A histidine on the target's first helix sits in the midst of the binding site, with a leucine one turn away and an exposed strand alongside. The target is a nuclear transport factor 2 family protein from Pseudomonadota, and the binder is a 66-residue minibinder.

Target sequence: MDKNALSLIHSQLHQYFDALYFCDVNRLQQVFHPDAIYINATDHPLSKLEMASYFSIVEKRIPPASQNALRQDKVVSINLIHERLAIVHVECAIQPKYFYDALTLIYEHQQWKIISKVFQYEIL

Starting binder sequence: YARIDTSEIVDVRLRPFMAGIHGATRLTLYFRNGTKVIYTVRDDLADALQALMDWLEDNGLRIIRE

The two are predicted to dock like this:
């Protein structure tokens, strides 16, 4: 068990937040496991996307950074359940939406990666 | 955890916790604006939490055991 696990998880979460803020798909690909699941639990019907589809949506979005959007990134909790498994609650704003992300991270090949993103959002 | 703004932390609390069949420890950071950040780590993985606790103390925060 790496004594730096929480620091490494925070680093991956910062990269995740930055990737979304800048719509940087290359960075997003570095933090997600290629087989990760993505589930939008707000919209009806329930929306599940493969990673390539999710990344395509982010790539086509006007970056929040280009609009000087206020950063509202927050790490709410990190539960290090076992040496290679963490459950994380994060929140961020991508106007006009505010996202509540339930992330599962796994430690693989010396890196923490998101293997599941299930989220809801609300309109600000 | 380098992006944590330690100047905005008003309280740091540590308490024991049970996670299934294993003991765990919960560390809670309370911020001036009323929000909090919660870490829960199994006791057999305590080095990861200790590293964060050391960092908080190096940044001038006192950790209160509940």

All structures and binding effects described here are computed predictions, and none is an experimental result.

At the start, the binder's third strand pairs with the target's strand through backbone hydrogen bonds to Val76, Ile78 and Leu80. Binder Tyr1 and Tyr39 lie against the target's helix around Leu6 and His10. Each mutant is made from the incumbent, the best binder so far, and is compared with it.

Changing valine 41 to glutamate, in the binder's third strand, is predicted to impair binding. Valine rests against target Leu80, whereas glutamate gives up that contact for a hydrogen bond to target His82. Binder Leu45 also loses touch with Leu80. The polar bond probably does not repay the lost hydrophobic packing, and valine stays.

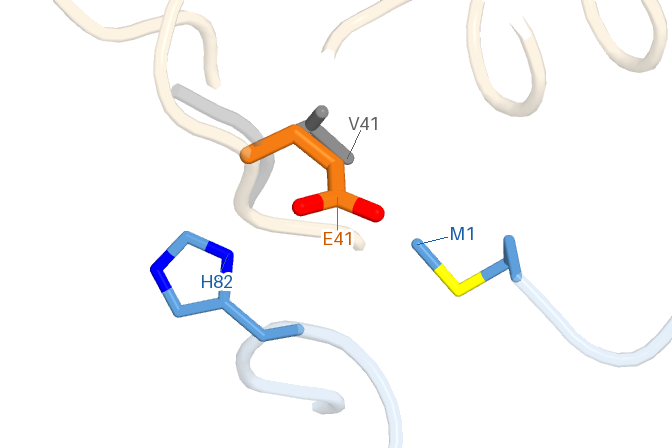
Valine 41 to glutamate near target Met1 and His82, with the old binder laid onto the new pose, the old side chain gray, the new one orange and target residues blue. Each close-up shows one of several predicted models, with close polar atoms joined by dashes; a bond that most other predictions lack is treated as absent in the text.

A mutant combining tyrosine 1 to methionine with tyrosine 39 to phenylalanine underperforms in silico. In the binder's opening loop, methionine keeps the contacts with target Leu6, Ser7 and His10. In the third strand, phenylalanine still meets target Leu6 and Ile78, but it has no hydroxyl and loses both the hydrogen bond and the packing with His10. That loss is a plausible cause, although the two edits cannot be separated. Neither is kept.

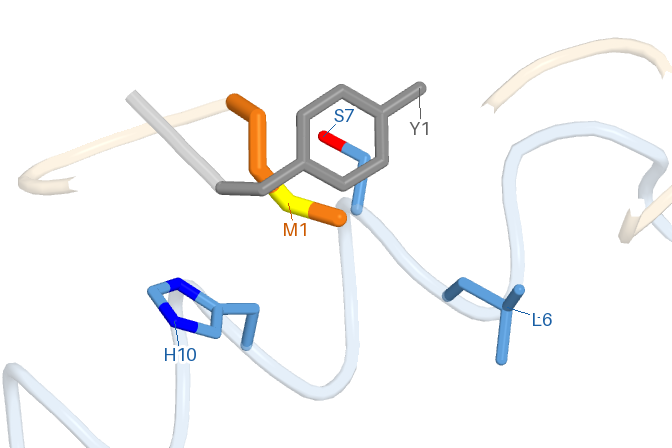
Tyrosine 1 to methionine, with target Leu6, Ser7 and His10.

Isoleucine 38 to glutamate is predicted to be tolerated, with no clear change. Both residues make the same backbone hydrogen bonds to target Val76 and Ile78. Strand pairing uses main-chain atoms, which may explain why so different a side chain matters so little. The incumbent keeps isoleucine.

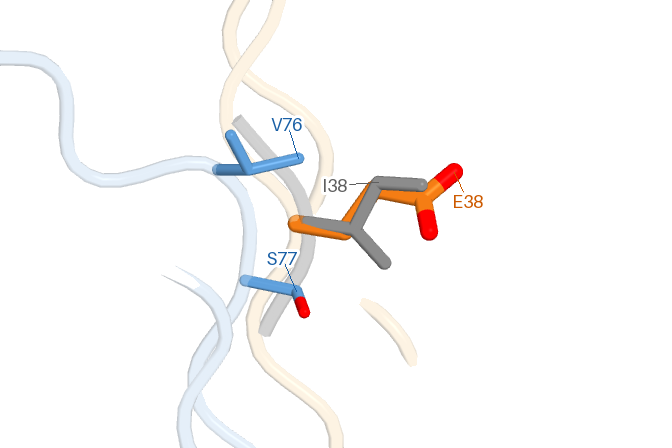
Isoleucine 38 to glutamate, beside target Val76 and Ser77.

The edit of tyrosine 1 to asparagine is predicted to be damaging. The aromatic ring spreads across target Leu6, Ser7 and His10, while the short, polar asparagine only grazes Ser7. Covering this face of the helix seems to take a larger, less polar side chain, and tyrosine remains.

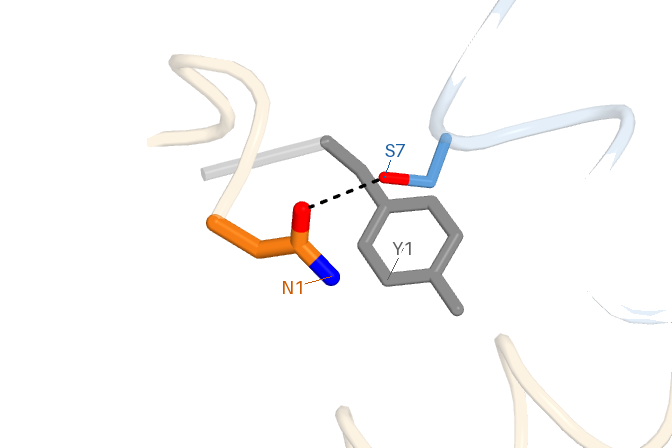
Tyrosine 1 to asparagine near target Ser7, with the old binder laid onto the new pose.

Threonine 40 to asparagine, in the third strand, is predicted to improve binding. The backbone bonds to target Ile78 and Leu80 persist, as does the contact with target Asn79, and the new residue adds a hydrogen bond to Asn79. Amides can both donate and accept, so the two asparagines are natural partners. This probably outweighs what is lost elsewhere: the packing of binder Val37 against target Val75, and a hydrogen bond from binder Arg42 to target His82. This mutant becomes the incumbent.

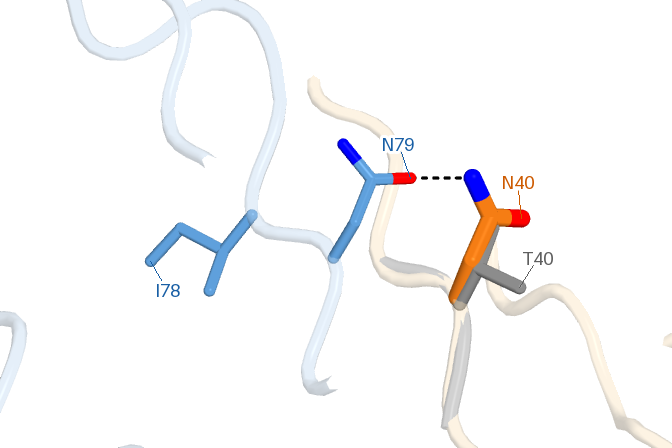
Threonine 40 to asparagine, with target Ile78 and Asn79.

With isoleucine 4 to threonine, in the opening loop, predicted binding is essentially unchanged. Isoleucine only brushes target His10, and threonine has no lasting contact with the target. There appears to be little to lose here, and the edit is not carried forward.

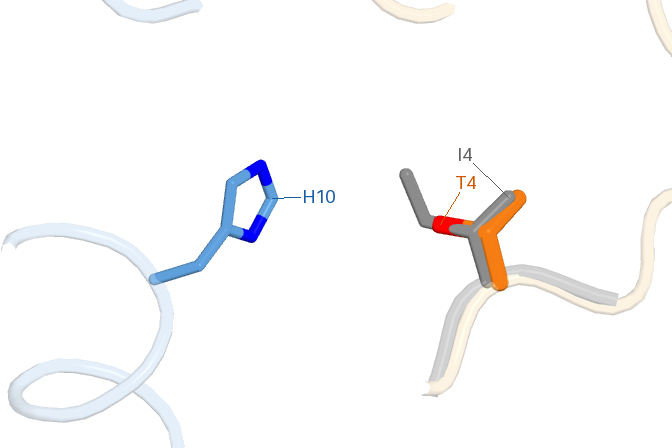
Isoleucine 4 to threonine, near target His10.

At the same position, isoleucine 4 to tyrosine performs on a par with the incumbent in silico. The larger ring does settle against target His10, and binder Val37 regains its contact with target Val75. These added contacts bring no evident benefit, so isoleucine stays.

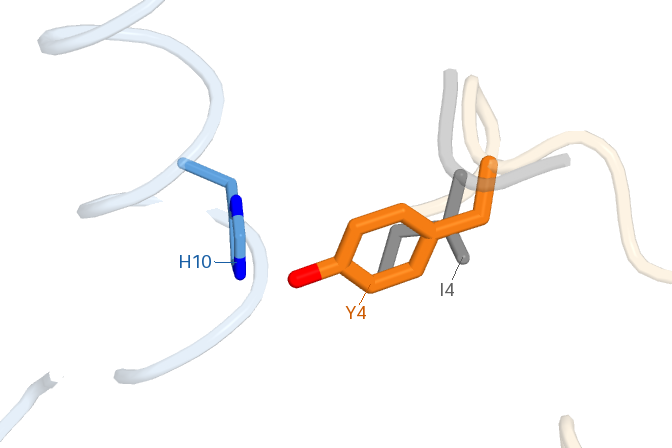
Isoleucine 4 to tyrosine, near target His10.

Tyrosine 39 to tryptophan is predicted to impair binding severely. Tryptophan touches the same target residues, Leu6, His10 and Ile78, but the hydrogen bond to His10 disappears. Tyrosine seems to suit this spot between helix and strand because its ring meets the aliphatic side chains while its hydroxyl reaches the histidine. The bulk of the indole may add to the penalty. The incumbent retains Tyr39.

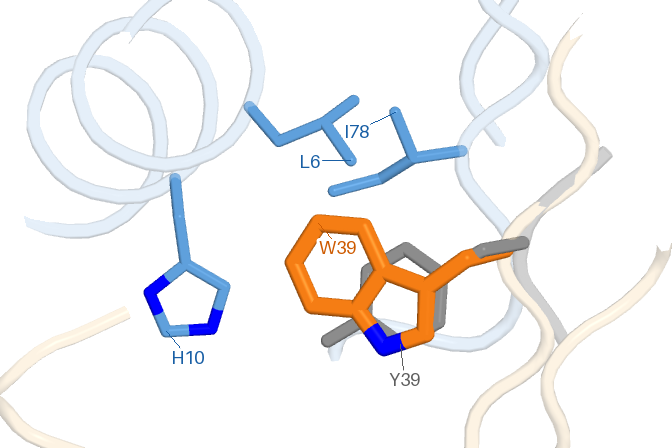
Tyrosine 39 to tryptophan, among target Leu6, His10 and Ile78.

The mutant carrying valine 37 to threonine outperforms the incumbent in silico. In the incumbent, this third-strand valine makes only glancing contact with target Val75 and Val76. Threonine has nearly the same branched shape, but it lies against Val75 and hydrogen bonds to that residue's backbone. Its hydroxyl likely satisfies a polar group exposed along the target's strand. Binder Thr35 also gains a hydrogen bond to target Lys74, and binder Ile4 closes on target His10. Thr37 joins Asn40 in the new incumbent.

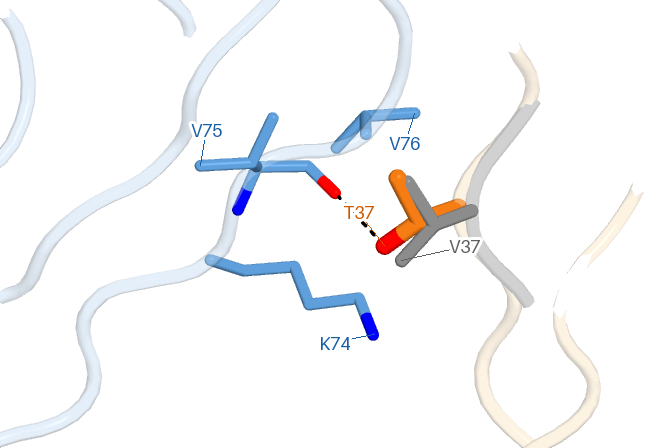
Valine 37 to threonine, with target Lys74, Val75 and Val76.

Together, arginine 3 to glycine and aspartate 44 to arginine are predicted to be advantageous. Both positions lie in binder loops. Arg3 hydrogen bonds to target His14, lies against His14 and Phe17, and forms salt bridges with target Asp18 and Asp73, but it also sits near the like charge of target Arg71. Glycine keeps just a faint contact with His14. At position 44, aspartate has no stable partner, while arginine forms a salt bridge with target Glu83.

Elsewhere, binder Arg42 gains a backbone bond to target Leu80 and contact with Ile81, and binder Thr37 gains a hydrogen bond to target Lys74. The benefit could come from relieved charge repulsion, the new salt bridge or the longer strand pairing, so neither edit can take the credit alone. Both pass into the incumbent.

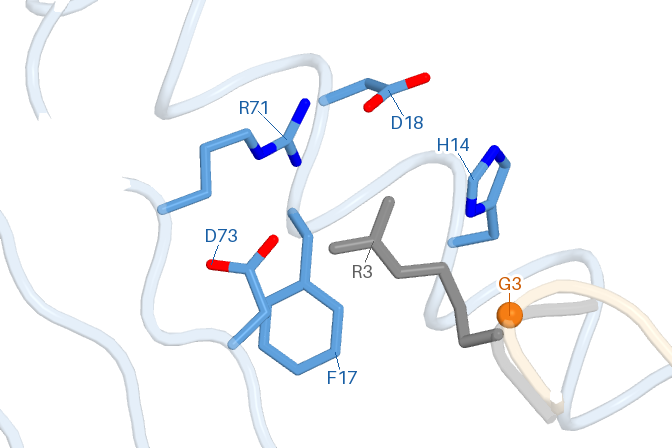
Arginine 3 to glycine, with target His14, Phe17, Asp18, Arg71 and Asp73.

Pairing arginine 44 to glutamate with aspartate 47 to glutamine is predicted to be tolerated, without gain. Glutamate loses the salt bridge to target Glu83, while glutamine, in the binder's first helix, leans on target Lys3 as aspartate does. The salt bridge therefore looks dispensable, though the second edit or a new hydrogen bond from binder Arg42 to the backbone of target Ile81 could be compensating. The incumbent stands.

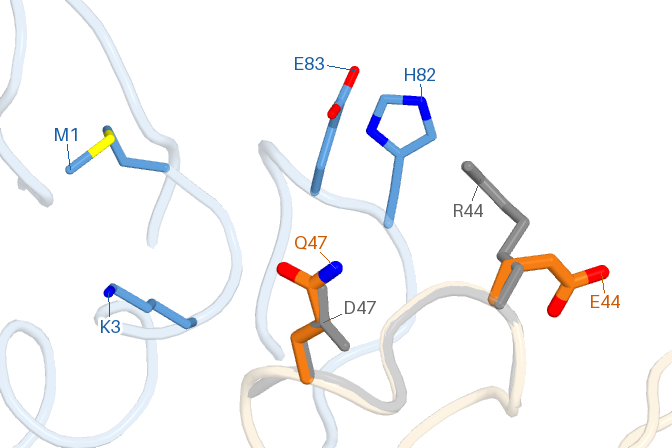
Aspartate 47 to glutamine and arginine 44 to glutamate, with target Met1, Lys3, His82 and Glu83.

Alanine 2 to methionine is predicted to be neutral. In the opening loop, alanine touches target His14 and makes a backbone hydrogen bond to target His10. Methionine loses that bond but reaches target Ser11 as well as His14. The trade appears to be even, and alanine stays.

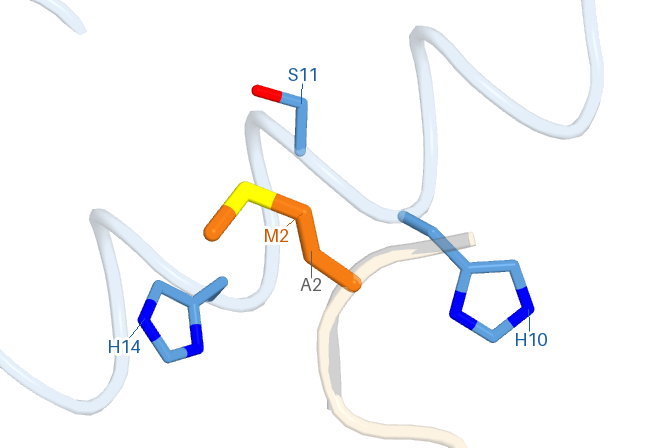
Alanine 2 to methionine, with target His10, Ser11 and His14.

Changing isoleucine 38 to valine leaves predicted binding about where it is. The backbone bonds to target Val76 and Ile78 survive, as they do with glutamate, which supports the view that this position works mainly through its main chain. The edit is not adopted.

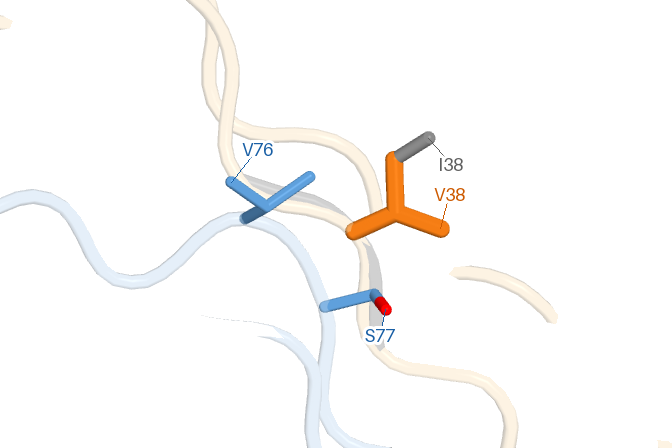
Isoleucine 38 to valine, beside target Val76 and Ser77.

A mutant with threonine 35 to aspartate and methionine 53 to glutamine roughly matches the incumbent in silico. In the third strand, aspartate stays against target Lys74 and replaces threonine's hydrogen bond with a salt bridge. Position 53, in the binder's helix, has no persistent target contact with either side chain. The charge pairing may be offset by the loss of hydrogen bonds from binder Thr37 to target Lys74 and from binder Ala2 to target His10. Neither edit is retained.

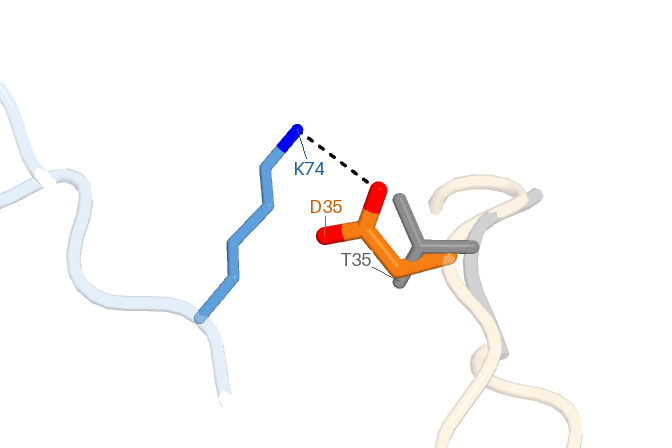
Threonine 35 to aspartate, with target Lys74.

The combination of threonine 35 to tryptophan and tyrosine 39 to phenylalanine is predicted to be damaging. Tryptophan spreads over target Gln72, Asp73 and Lys74, but the hydrogen bonds to Lys74 from binder positions 35 and 37 are gone. Phenylalanine again keeps target Leu6 and Ile78 while losing His10, and binder Tyr1 also slips off that histidine. Either edit could be responsible, although every mutant lacking the bond between binder Tyr39 and target His10 underperforms in silico. The incumbent is unchanged.

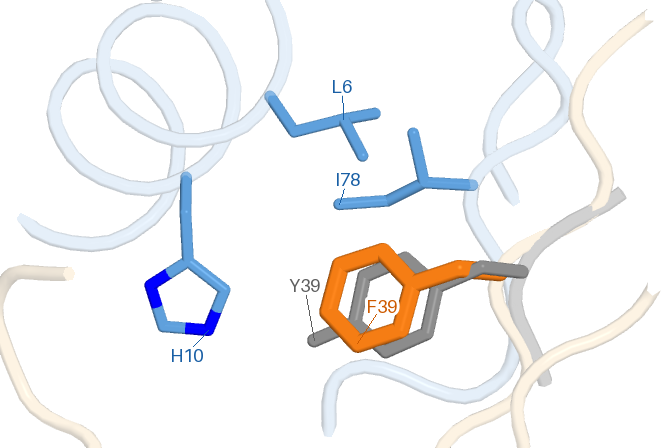
Tyrosine 39 to phenylalanine, among target Leu6, His10 and Ile78.

Arginine 42 to methionine, in the third strand, is predicted to be tolerated, with little effect either way. Methionine preserves both the backbone bond to target Leu80 and the contact with target Ile81. A long side chain seems to serve here with or without a charge, and arginine stays.

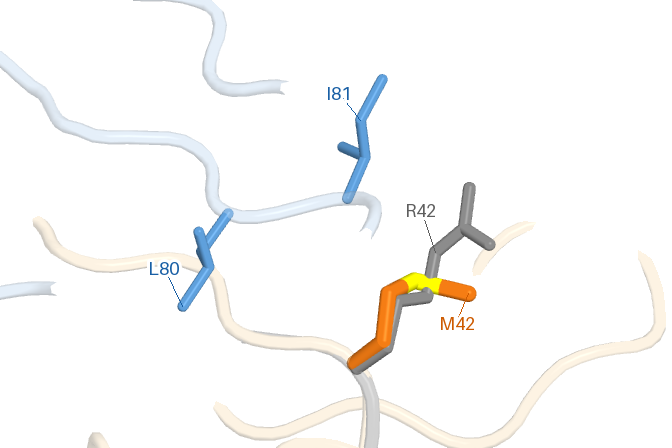
Arginine 42 to methionine, with target Leu80 and Ile81.

For alanine 48 to valine, in the binder's first helix, the prediction is no appreciable change in binding. Alanine touches target Lys3, and valine extends to target Ala5, Leu6 and Leu80 as well. The contacts do not explain why this wider hydrophobic footprint brings no gain. Alanine is kept.

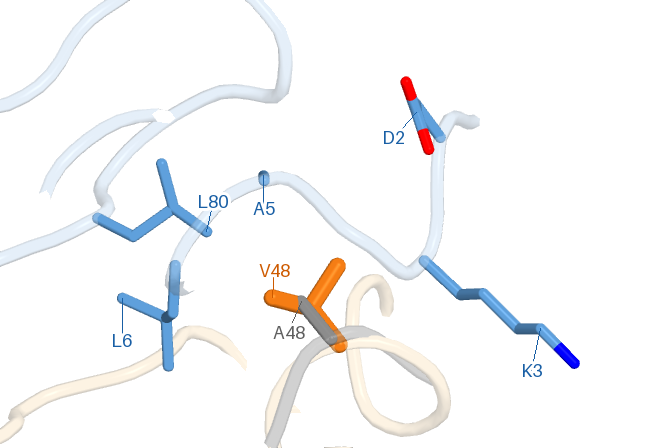
Alanine 48 to valine, with target Asp2, Lys3, Ala5, Leu6 and Leu80.

The best design overall carries arginine 3 to glycine, valine 37 to threonine, threonine 40 to asparagine and aspartate 44 to arginine. It outperforms the starting binder by a wide margin in silico, and its interface is predicted with confidence.

Final binder sequence: YAGIDTSEIVDVRLRPFMAGIHGATRLTLYFRNGTKTIYNVRDRLADALQALMDWLEDNGLRIIRE

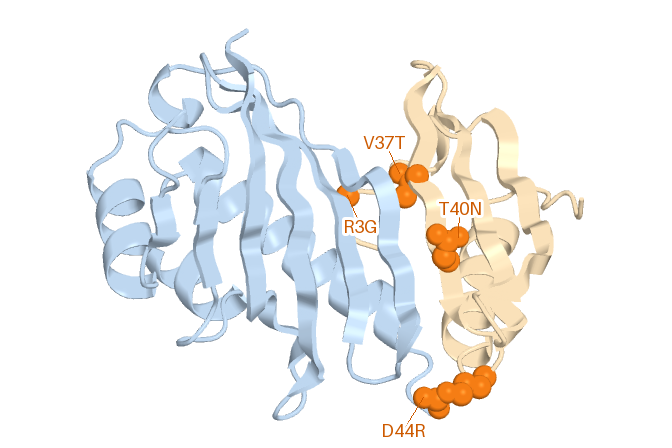
The whole final complex, with the target pale blue, the binder pale orange and the side chains that differ from the start shown as orange spheres.

Against this target, the predictions favor a binder strand that pairs with target Val76, Ile78 and Leu80 through the backbone of positions 38, 40 and 42. Along it, they favor small polar side chains with a partner in reach: threonine at 37 for the backbone of target Val75, and asparagine at 40 for target Asn79. Tyrosine is preferred at 39, where it links target Leu6 and Ile78 to a hydrogen bond with His10. A large side chain such as tyrosine at position 1 covers the target's helix, and a hydrophobic one such as valine at 41 covers target Leu80. Glycine at 3 and arginine at 44 are favored as a pair, with their separate roles unresolved.

Binder positions 2, 4, 38, 42 and 48 accept the substitutions tried, and extra contact there does not by itself improve predicted binding. The predictions argue against a short polar residue at 1, glutamate at 41, and replacements at 39 that give up the hydrogen bond to target His10, above all tryptophan.